# An Antibody Interface with the Exodeoxyribonuclease 7 Small Subunit

The target is the small subunit of exodeoxyribonuclease 7 from Chloroflexota, possibly a single domain of it. Its binding site comprises two helical stretches and the loop between them, and the binder is an antibody Fv.

Target sequence: MTQTNERSPGEEYETLYSRLQQIVEQLETGDLPLALALALYEEGVATAEACQRLLDHAALRVRTLMDGGDQSLAMTETDE

Starting design: VH: EVQLVQSGAEVKKPGSSVKVSCKASGGTPGLYLYSWVRQAPGQGLEWMGGIITKTGTINYAQKFQGRVTITADESTSTAYMELSSLRSEDTAVYYCARLDIVKMGSPSWGQGTLVTVSS VL: NFMLTQPHSVSESPGKTVTISCTRSSGKIGRQSLYWYQQRPGSAPTTVIYRYDKRPSGVPDRFSGSIDSSSNSASLTISGLKTEDEADYYCQSSDDTTPGLVFGGGTKLTVL

Modelled complex:
Amino acid sequence: MTQTNERSPGEEYETLYSRLQQIVEQLETGDLPLALALALYEEGVATAEACQRLLDHAALRVRTLMDGGDQSLAMTETDE
Amino acid sequence: EVQLVQSGAEVKKPGSSVKVSCKASGGTPGLYLYSWVRQAPGQGLEWMGGIITKTGTINYAQKFQGRVTITADESTSTAYMELSSLRSEDTAVYYCARLDIVKMGSPSWGQGTLVTVSS
Amino acid sequence: NFMLTQPHSVSESPGKTVTISCTRSSGKIGRQSLYWYQQRPGSAPTTVIYRYDKRPSGVPDRFSGSIDSSSNSASLTISGLKTEDEADYYCQSSDDTTPGLVFGGGTKLTVL
């Protein structure tokens, strides 16, 4: 359940994915000094990992709901 | 859009140190390059060094190696430059500049900080 | 390491066009980003061109940037010159291997 002060998982994913697309575009342009390119690459890896974690969490939540497990919903901190 | 606000002017004696701050007002967390650039009276712009936020990667110009220390505090969106063993030729306006490495847009400049070194 | 060389001064009449060059001493122009800054007397620099030819929001389209690979240089062109364009102009680029910034020596533009 989303709090009023927090971005929902779907909104967080879209924000991170958009950021990842910007990072890829800048790396593809190829006009960066090596140190900046490496920093940007590291940020891209971290962003991609965050996207993957959100996808994995969403997949687990979907599987839990399809199995009808109320205890699984409580374990995902969304209690009703 | 982001505004870089630097600390106020300082008068220093030779041999002392100065620390100038640069706060990104209205800034957000991100991957930034903060650079420090100085300008002596009647002279051009001279790069002193810079720091990449998040990674903490620091580069100093060889001329200032050993005298300059650059840091950043992500929690306050503030970069710092400290110059030690001050000499009269260090009298200059000190600027900070910030580049958003992800967006690679227009760098922002601070208003400058006059440091006067006099005996 | 490398240098960026600019003319010391240029002058031109209002309404005319001026071009300020920025020549890279080693390494190929175009490999690293290049910026143009305007500095009016007593003021901080402001960016008028980033990444060779892009204008920040609020910069008039009479400011433009270009590359000349044959002379290994970049240029800032100001058309429709106005008295408010009287300022110092600096180009800035970087080394391929380190994030060190290199500034040109600056060009004083006088509008007469």

Binder residues carry the prefix H: for the heavy chain or L: for the light chain, and target residues have no prefix. Numbering is sequential along each chain. All structures and outcomes come from comparing computed models of the interface, and none is measured.

In the starting design, the heavy chain covers the helical surface, including R19, I23, Q26, L36, A39, L40 and E43. The light chain meets the loop at D31 and the start of the following helix, from L34 to L36. Each mutant is built on the best design so far, the incumbent, and compared with it.

## The light chain at the connecting loop

The binder with L:T98->K is predicted to bind the target less avidly than the starting design. L:T98, in CDR-L3, only grazes P33, and the lysine mutant cannot be placed reliably on the target. A long, charged side chain may fit poorly here, but so faint a contact does not explain the loss.

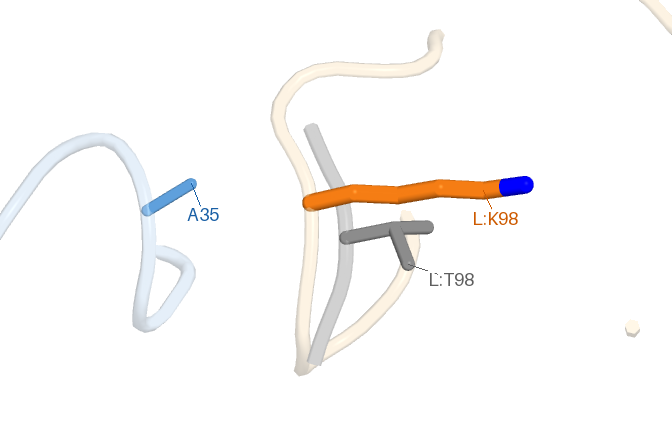
Close-up of L:T98->K with target A35, showing the old side chain in gray, the new one in orange and the target residue in blue. Each close-up shows one of several predicted models, with close polar atoms joined by dashes; the text counts only contacts that most of the models share.

Adding L:R51->L is expected to make binding weaker. This CDR-L2 arginine forms a hydrogen bond to Q26 and a salt bridge with D31, and leucine can supply neither. The mutant's pose is uncertain, but the loss of a polar partner for these residues is a plausible cause.

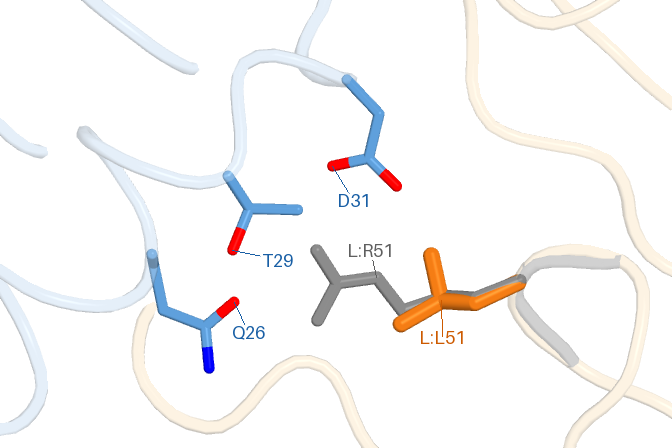
L:R51->L laid onto the incumbent's pose, with target Q26, T29 and D31.

In the models, L:S33->K/L:Y52->F seems to enhance affinity. L:S33, in CDR-L1, hydrogen-bonds to both the backbone and the side chain of D31, whereas the lysine forms a salt bridge with it. Position L:52, in CDR-L2, has no steady target contact as either tyrosine or phenylalanine.

The surrounding interface shifts too. L:R31 and L:Q32 gain backbone hydrogen bonds to D31, and L:Q32 settles against T29, while H:L33 loses its contact with L36, H:M104 its contact with L32, and L:R51 its hydrogen bond to Q26. Closer engagement of the acidic loop probably outweighs these losses, although neither mutation is tested alone. Both are carried forward in the new incumbent.

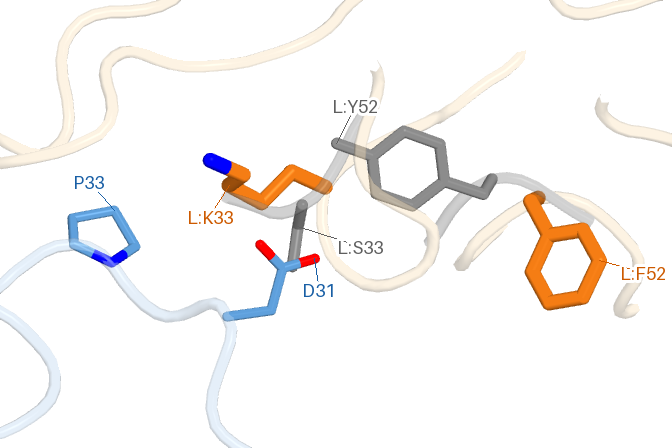
L:S33->K/L:Y52->F, shown with target D31 and P33.

With L:G30->N/L:K33->H, the binder is predicted to hold the target less avidly than this incumbent. L:G30, also in CDR-L1, merely brushes D31, and no dependable pose emerges for the mutant. Histidine is shorter than lysine and mostly neutral, so it would sustain the salt bridge poorly, while replacing glycine may restrict the backbone. Either mutation could be responsible.

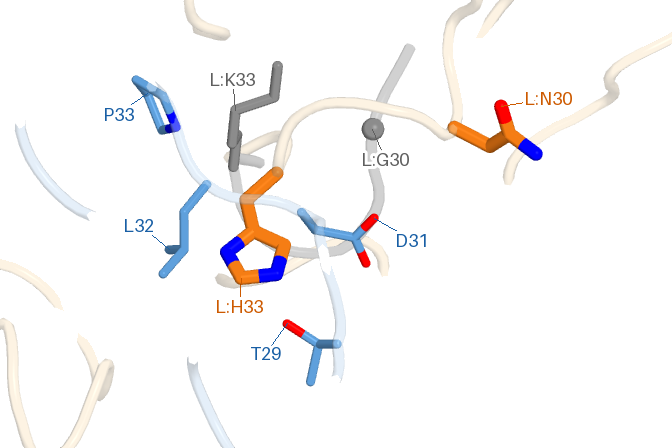
L:G30->N/L:K33->H, shown with target T29, D31, L32 and P33.

## The helical face and the neighbouring aspartate

Adding H:I52->M/H:K54->Y is computed to make binding far weaker. In CDR-H2, H:I52 rests against A35 and L36, while H:K54 forms a salt bridge with E43 despite lying near the like-charged R19. The mutant's contacts cannot be assigned. Tyrosine would remove the attraction along with the repulsion, and flexible methionine may pack less snugly than isoleucine, but the two effects cannot be separated.

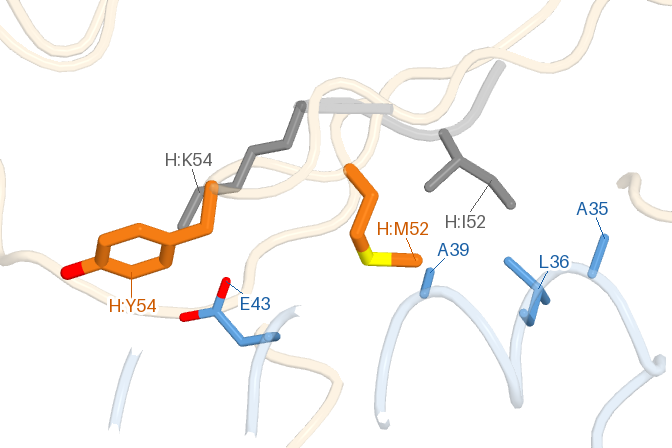
H:I52->M/H:K54->Y, shown with target A35, L36, A39 and E43.

H:V102->W seems to diminish predicted affinity sharply. This CDR-H3 valine lies against R19 and I23 and makes a backbone hydrogen bond to Q26. With tryptophan, the complex has no well-defined arrangement. The indole is probably too large for the space and may push the loop's backbone away from the helix.

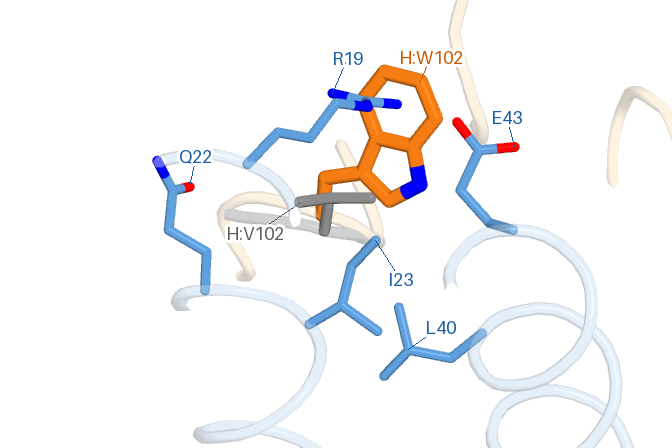
H:V102->W laid onto the incumbent's pose, with target R19, Q22, I23, L40 and E43.

Back at the target's loop, the binder with L:K33->Y is expected to bind far less avidly than the incumbent. Tyrosine puts a rigid, neutral ring in place of the flexible cation that pairs with D31. No trustworthy pose shows the consequence, but both lost charge and added bulk are likely to matter.

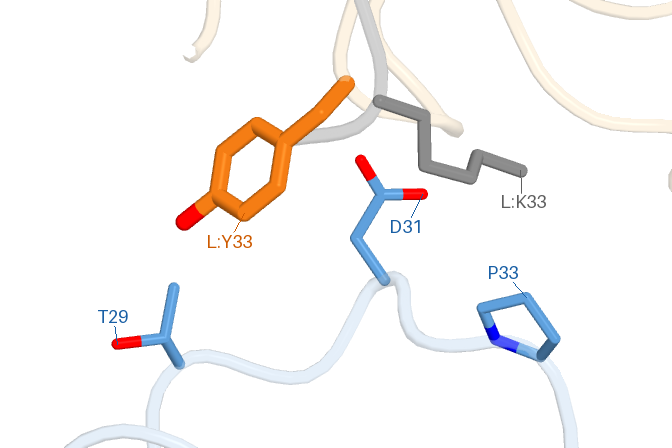
L:K33->Y laid onto the incumbent's pose, with target T29, D31 and P33.

Introducing H:L31->R is predicted to make binding much weaker. The CDR-H1 leucine sits against A39, L40 and E43. Arginine could in principle pair with the glutamate, yet the mutant finds no convincing placement. The patch appears to need nonpolar packing more than an opposite charge.

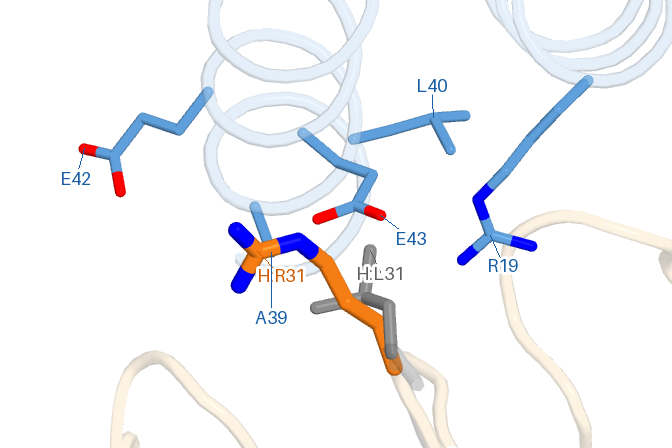
H:L31->R laid onto the incumbent's pose, with target R19, A39, L40, E42 and E43.

H:V102->G appears to diminish modelled affinity greatly. Glycine removes the side chain that meets R19 and I23 and may loosen CDR-H3, and the resulting pose is unresolved. Since tryptophan is also costly, the position seems to need enough volume to reach the helix without crowding it.

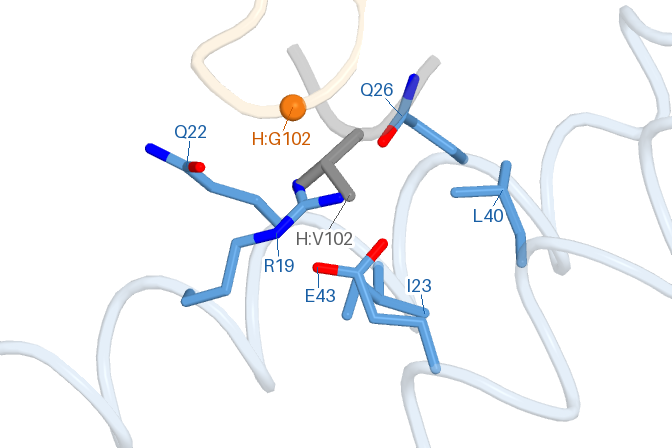
H:V102->G, shown with target R19, Q22, I23 and Q26.

The binder with H:L31->I is computed to bind far less avidly than the incumbent. Isoleucine matches leucine in size and hydrophobicity but branches closer to the backbone. The mutant yields no reliable contacts, so the explanation is tentative: the fit against A39, L40 and E43, or the conformation of CDR-H1, may depend on leucine's particular shape.

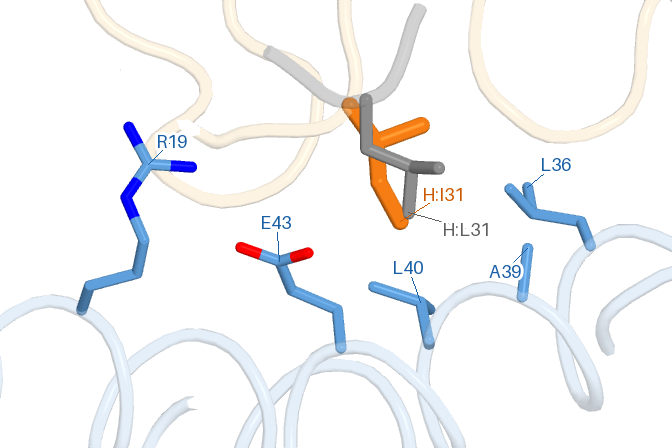
H:L31->I, shown with target R19, L36, A39, L40 and E43.

Adding L:K33->W is expected to make binding far weaker. Tryptophan cannot preserve the salt bridge with D31, and the binder's placement again becomes uncertain. Together with the tyrosine mutant, and less directly the histidine pair, this suggests that a neutral ring is a poor substitute for a slender, positive side chain here.

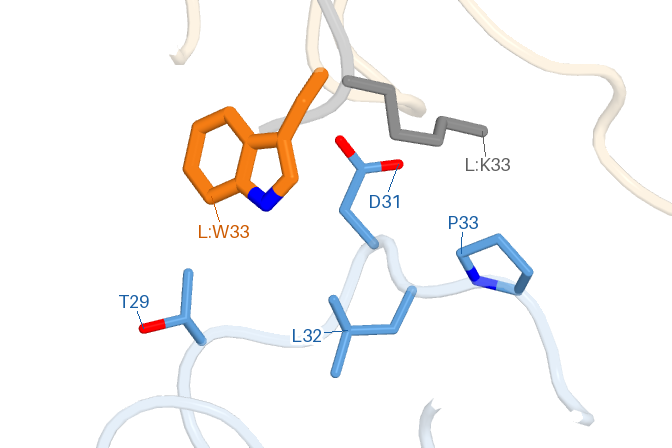
L:K33->W laid onto the incumbent's pose, with target T29, D31, L32 and P33.

## CDR-L3 and CDR-H1 on the flanks of the site

L:D96->F seems to diminish computed affinity. In the incumbent, this CDR-L3 aspartate only skims L32, P33 and L34, and the phenylalanine mutant has no settled pose. These contacts do not account for the result. The aspartate may help shape its own loop, which nearby hydrophobic target residues would give no reason to suspect.

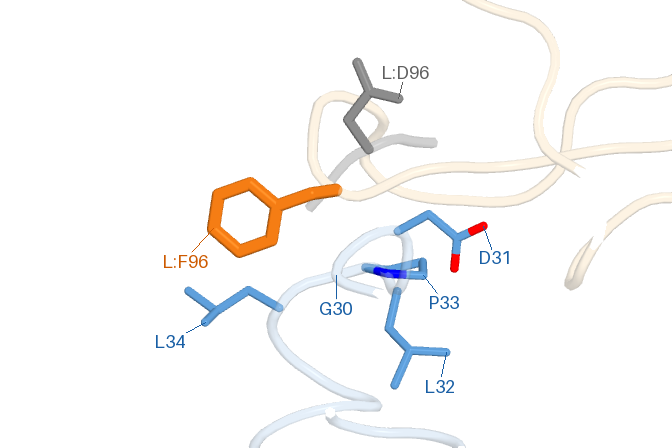
L:D96->F, shown with target G30, D31, L32, P33 and L34.

The binder with H:L31->H/L:D95->F is predicted to bind much less avidly than the incumbent. A polar ring replaces the leucine against A39, L40 and E43, and a bulky nonpolar ring replaces a CDR-L3 aspartate that scarcely reaches P33. Neither new side chain can be located with confidence. The loss agrees with the other mutations of H:L31, although L:D95->F may contribute.

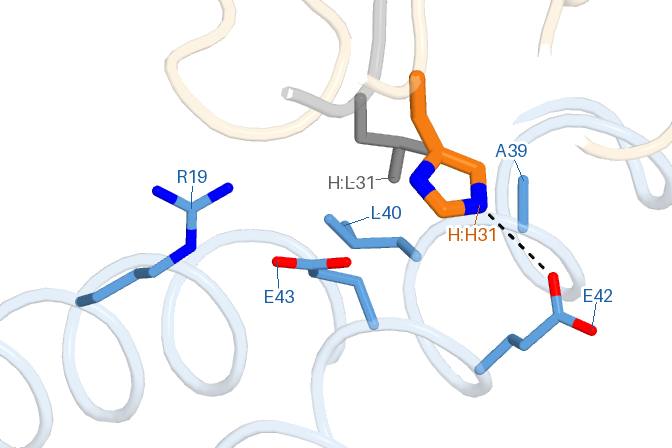
The H:L31->H mutation, shown with target R19, A39, L40, E42 and E43.

Adding H:G30->Q is expected to leave binding about the same. The CDR-H1 glycine makes only marginal contact with R19, whereas glutamine forms a hydrogen bond to it. That bond may do little more than repay the cost of desolvating and ordering flexible side chains. The incumbent keeps its glycine.

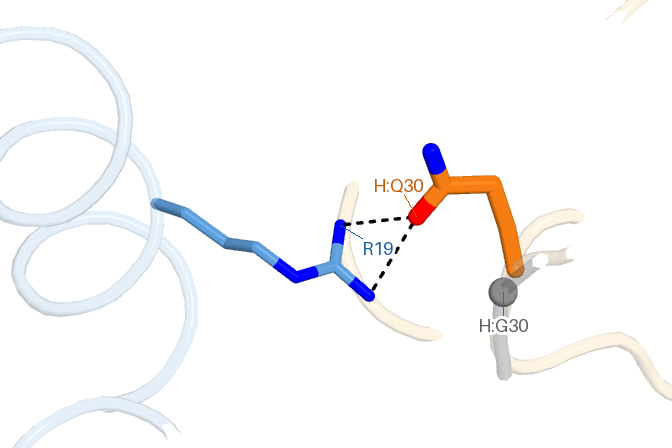
H:G30->Q, shown with target R19.

L:T97->I seems to enhance predicted affinity. Both threonine and isoleucine at this CDR-L3 position make backbone-to-backbone hydrogen bonds with L34 and A35, so the contacts do not explain the gain. Isoleucine retains threonine's branching, and its nonpolar character may better suit the neighbourhood of P33 and L34. The mutation joins the incumbent.

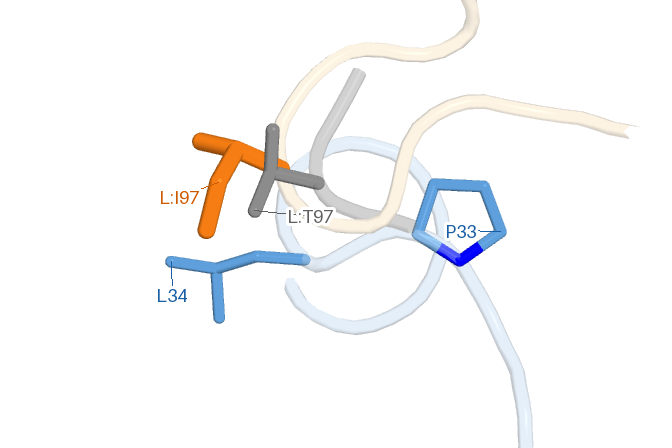
L:T97->I, shown with target P33 and L34.

With L:P99->I added, the binder is predicted to bind more avidly than the incumbent. The CDR-L3 proline rests on L36, whereas isoleucine touches A35 and L36 only lightly, and H:I52 loses its contact with A35. Direct packing therefore offers no explanation. Releasing proline's backbone constraint may let the adjacent residues sit more comfortably against the target. This mutation is also retained.

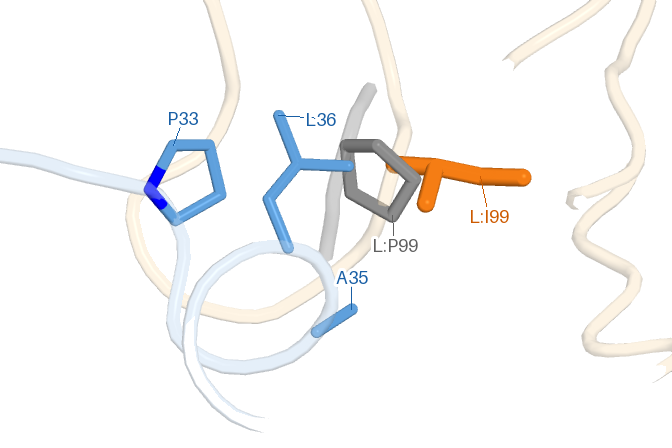
L:P99->I, shown with target P33, A35 and L36.

## The interface as a whole

The best design of the series carries L:S33->K/L:Y52->F/L:T97->I/L:P99->I and an unchanged heavy chain. It is predicted to bind far better than the starting design, although its modelled interface is only moderately confident.

Final design: VH: EVQLVQSGAEVKKPGSSVKVSCKASGGTPGLYLYSWVRQAPGQGLEWMGGIITKTGTINYAQKFQGRVTITADESTSTAYMELSSLRSEDTAVYYCARLDIVKMGSPSWGQGTLVTVSS VL: NFMLTQPHSVSESPGKTVTISCTRSSGKIGRQKLYWYQQRPGSAPTTVIYRFDKRPSGVPDRFSGSIDSSSNSASLTISGLKTEDEADYYCQSSDDITIGLVFGGGTKLTVL

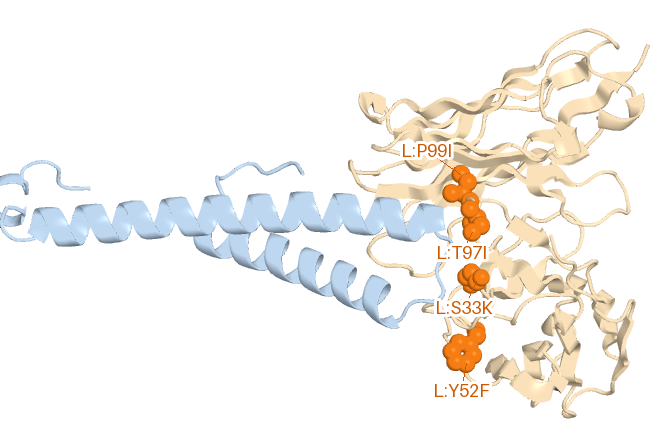
The whole final complex, with the target in pale blue, the binder in pale orange and the side chains that differ from the start as orange spheres.

On the helical face, the predictions favor closely fitted aliphatic side chains. The clearest cases are leucine at H:31, against A39 and E43, and valine at H:102, against R19 and I23. H:I52 on L36 and A39, and the salt bridge from H:K54 to E43, are supported only as a pair. H:T55, H:I101, H:K103 and H:M104 also contact the helices, but their preferences are untested.

Around the connecting loop, the predictions favor positive and hydrogen-bonding partners. Lysine at L:33 pairs with D31, supported by backbone hydrogen bonds involving L:R31 and L:Q32, and arginine at L:51 again bonds to Q26 in the final model. CDR-L3 holds L34 and A35 through its backbone and fares best with aspartate at L:96, threonine at L:98 and isoleucine at L:97 and L:99.

The changes to avoid are aromatic rings at L:33 or L:96, leucine at L:51, lysine at L:98, and a much larger or smaller residue at H:102. At H:31, even the conservative step from leucine to isoleucine is predicted to cost a great deal of affinity.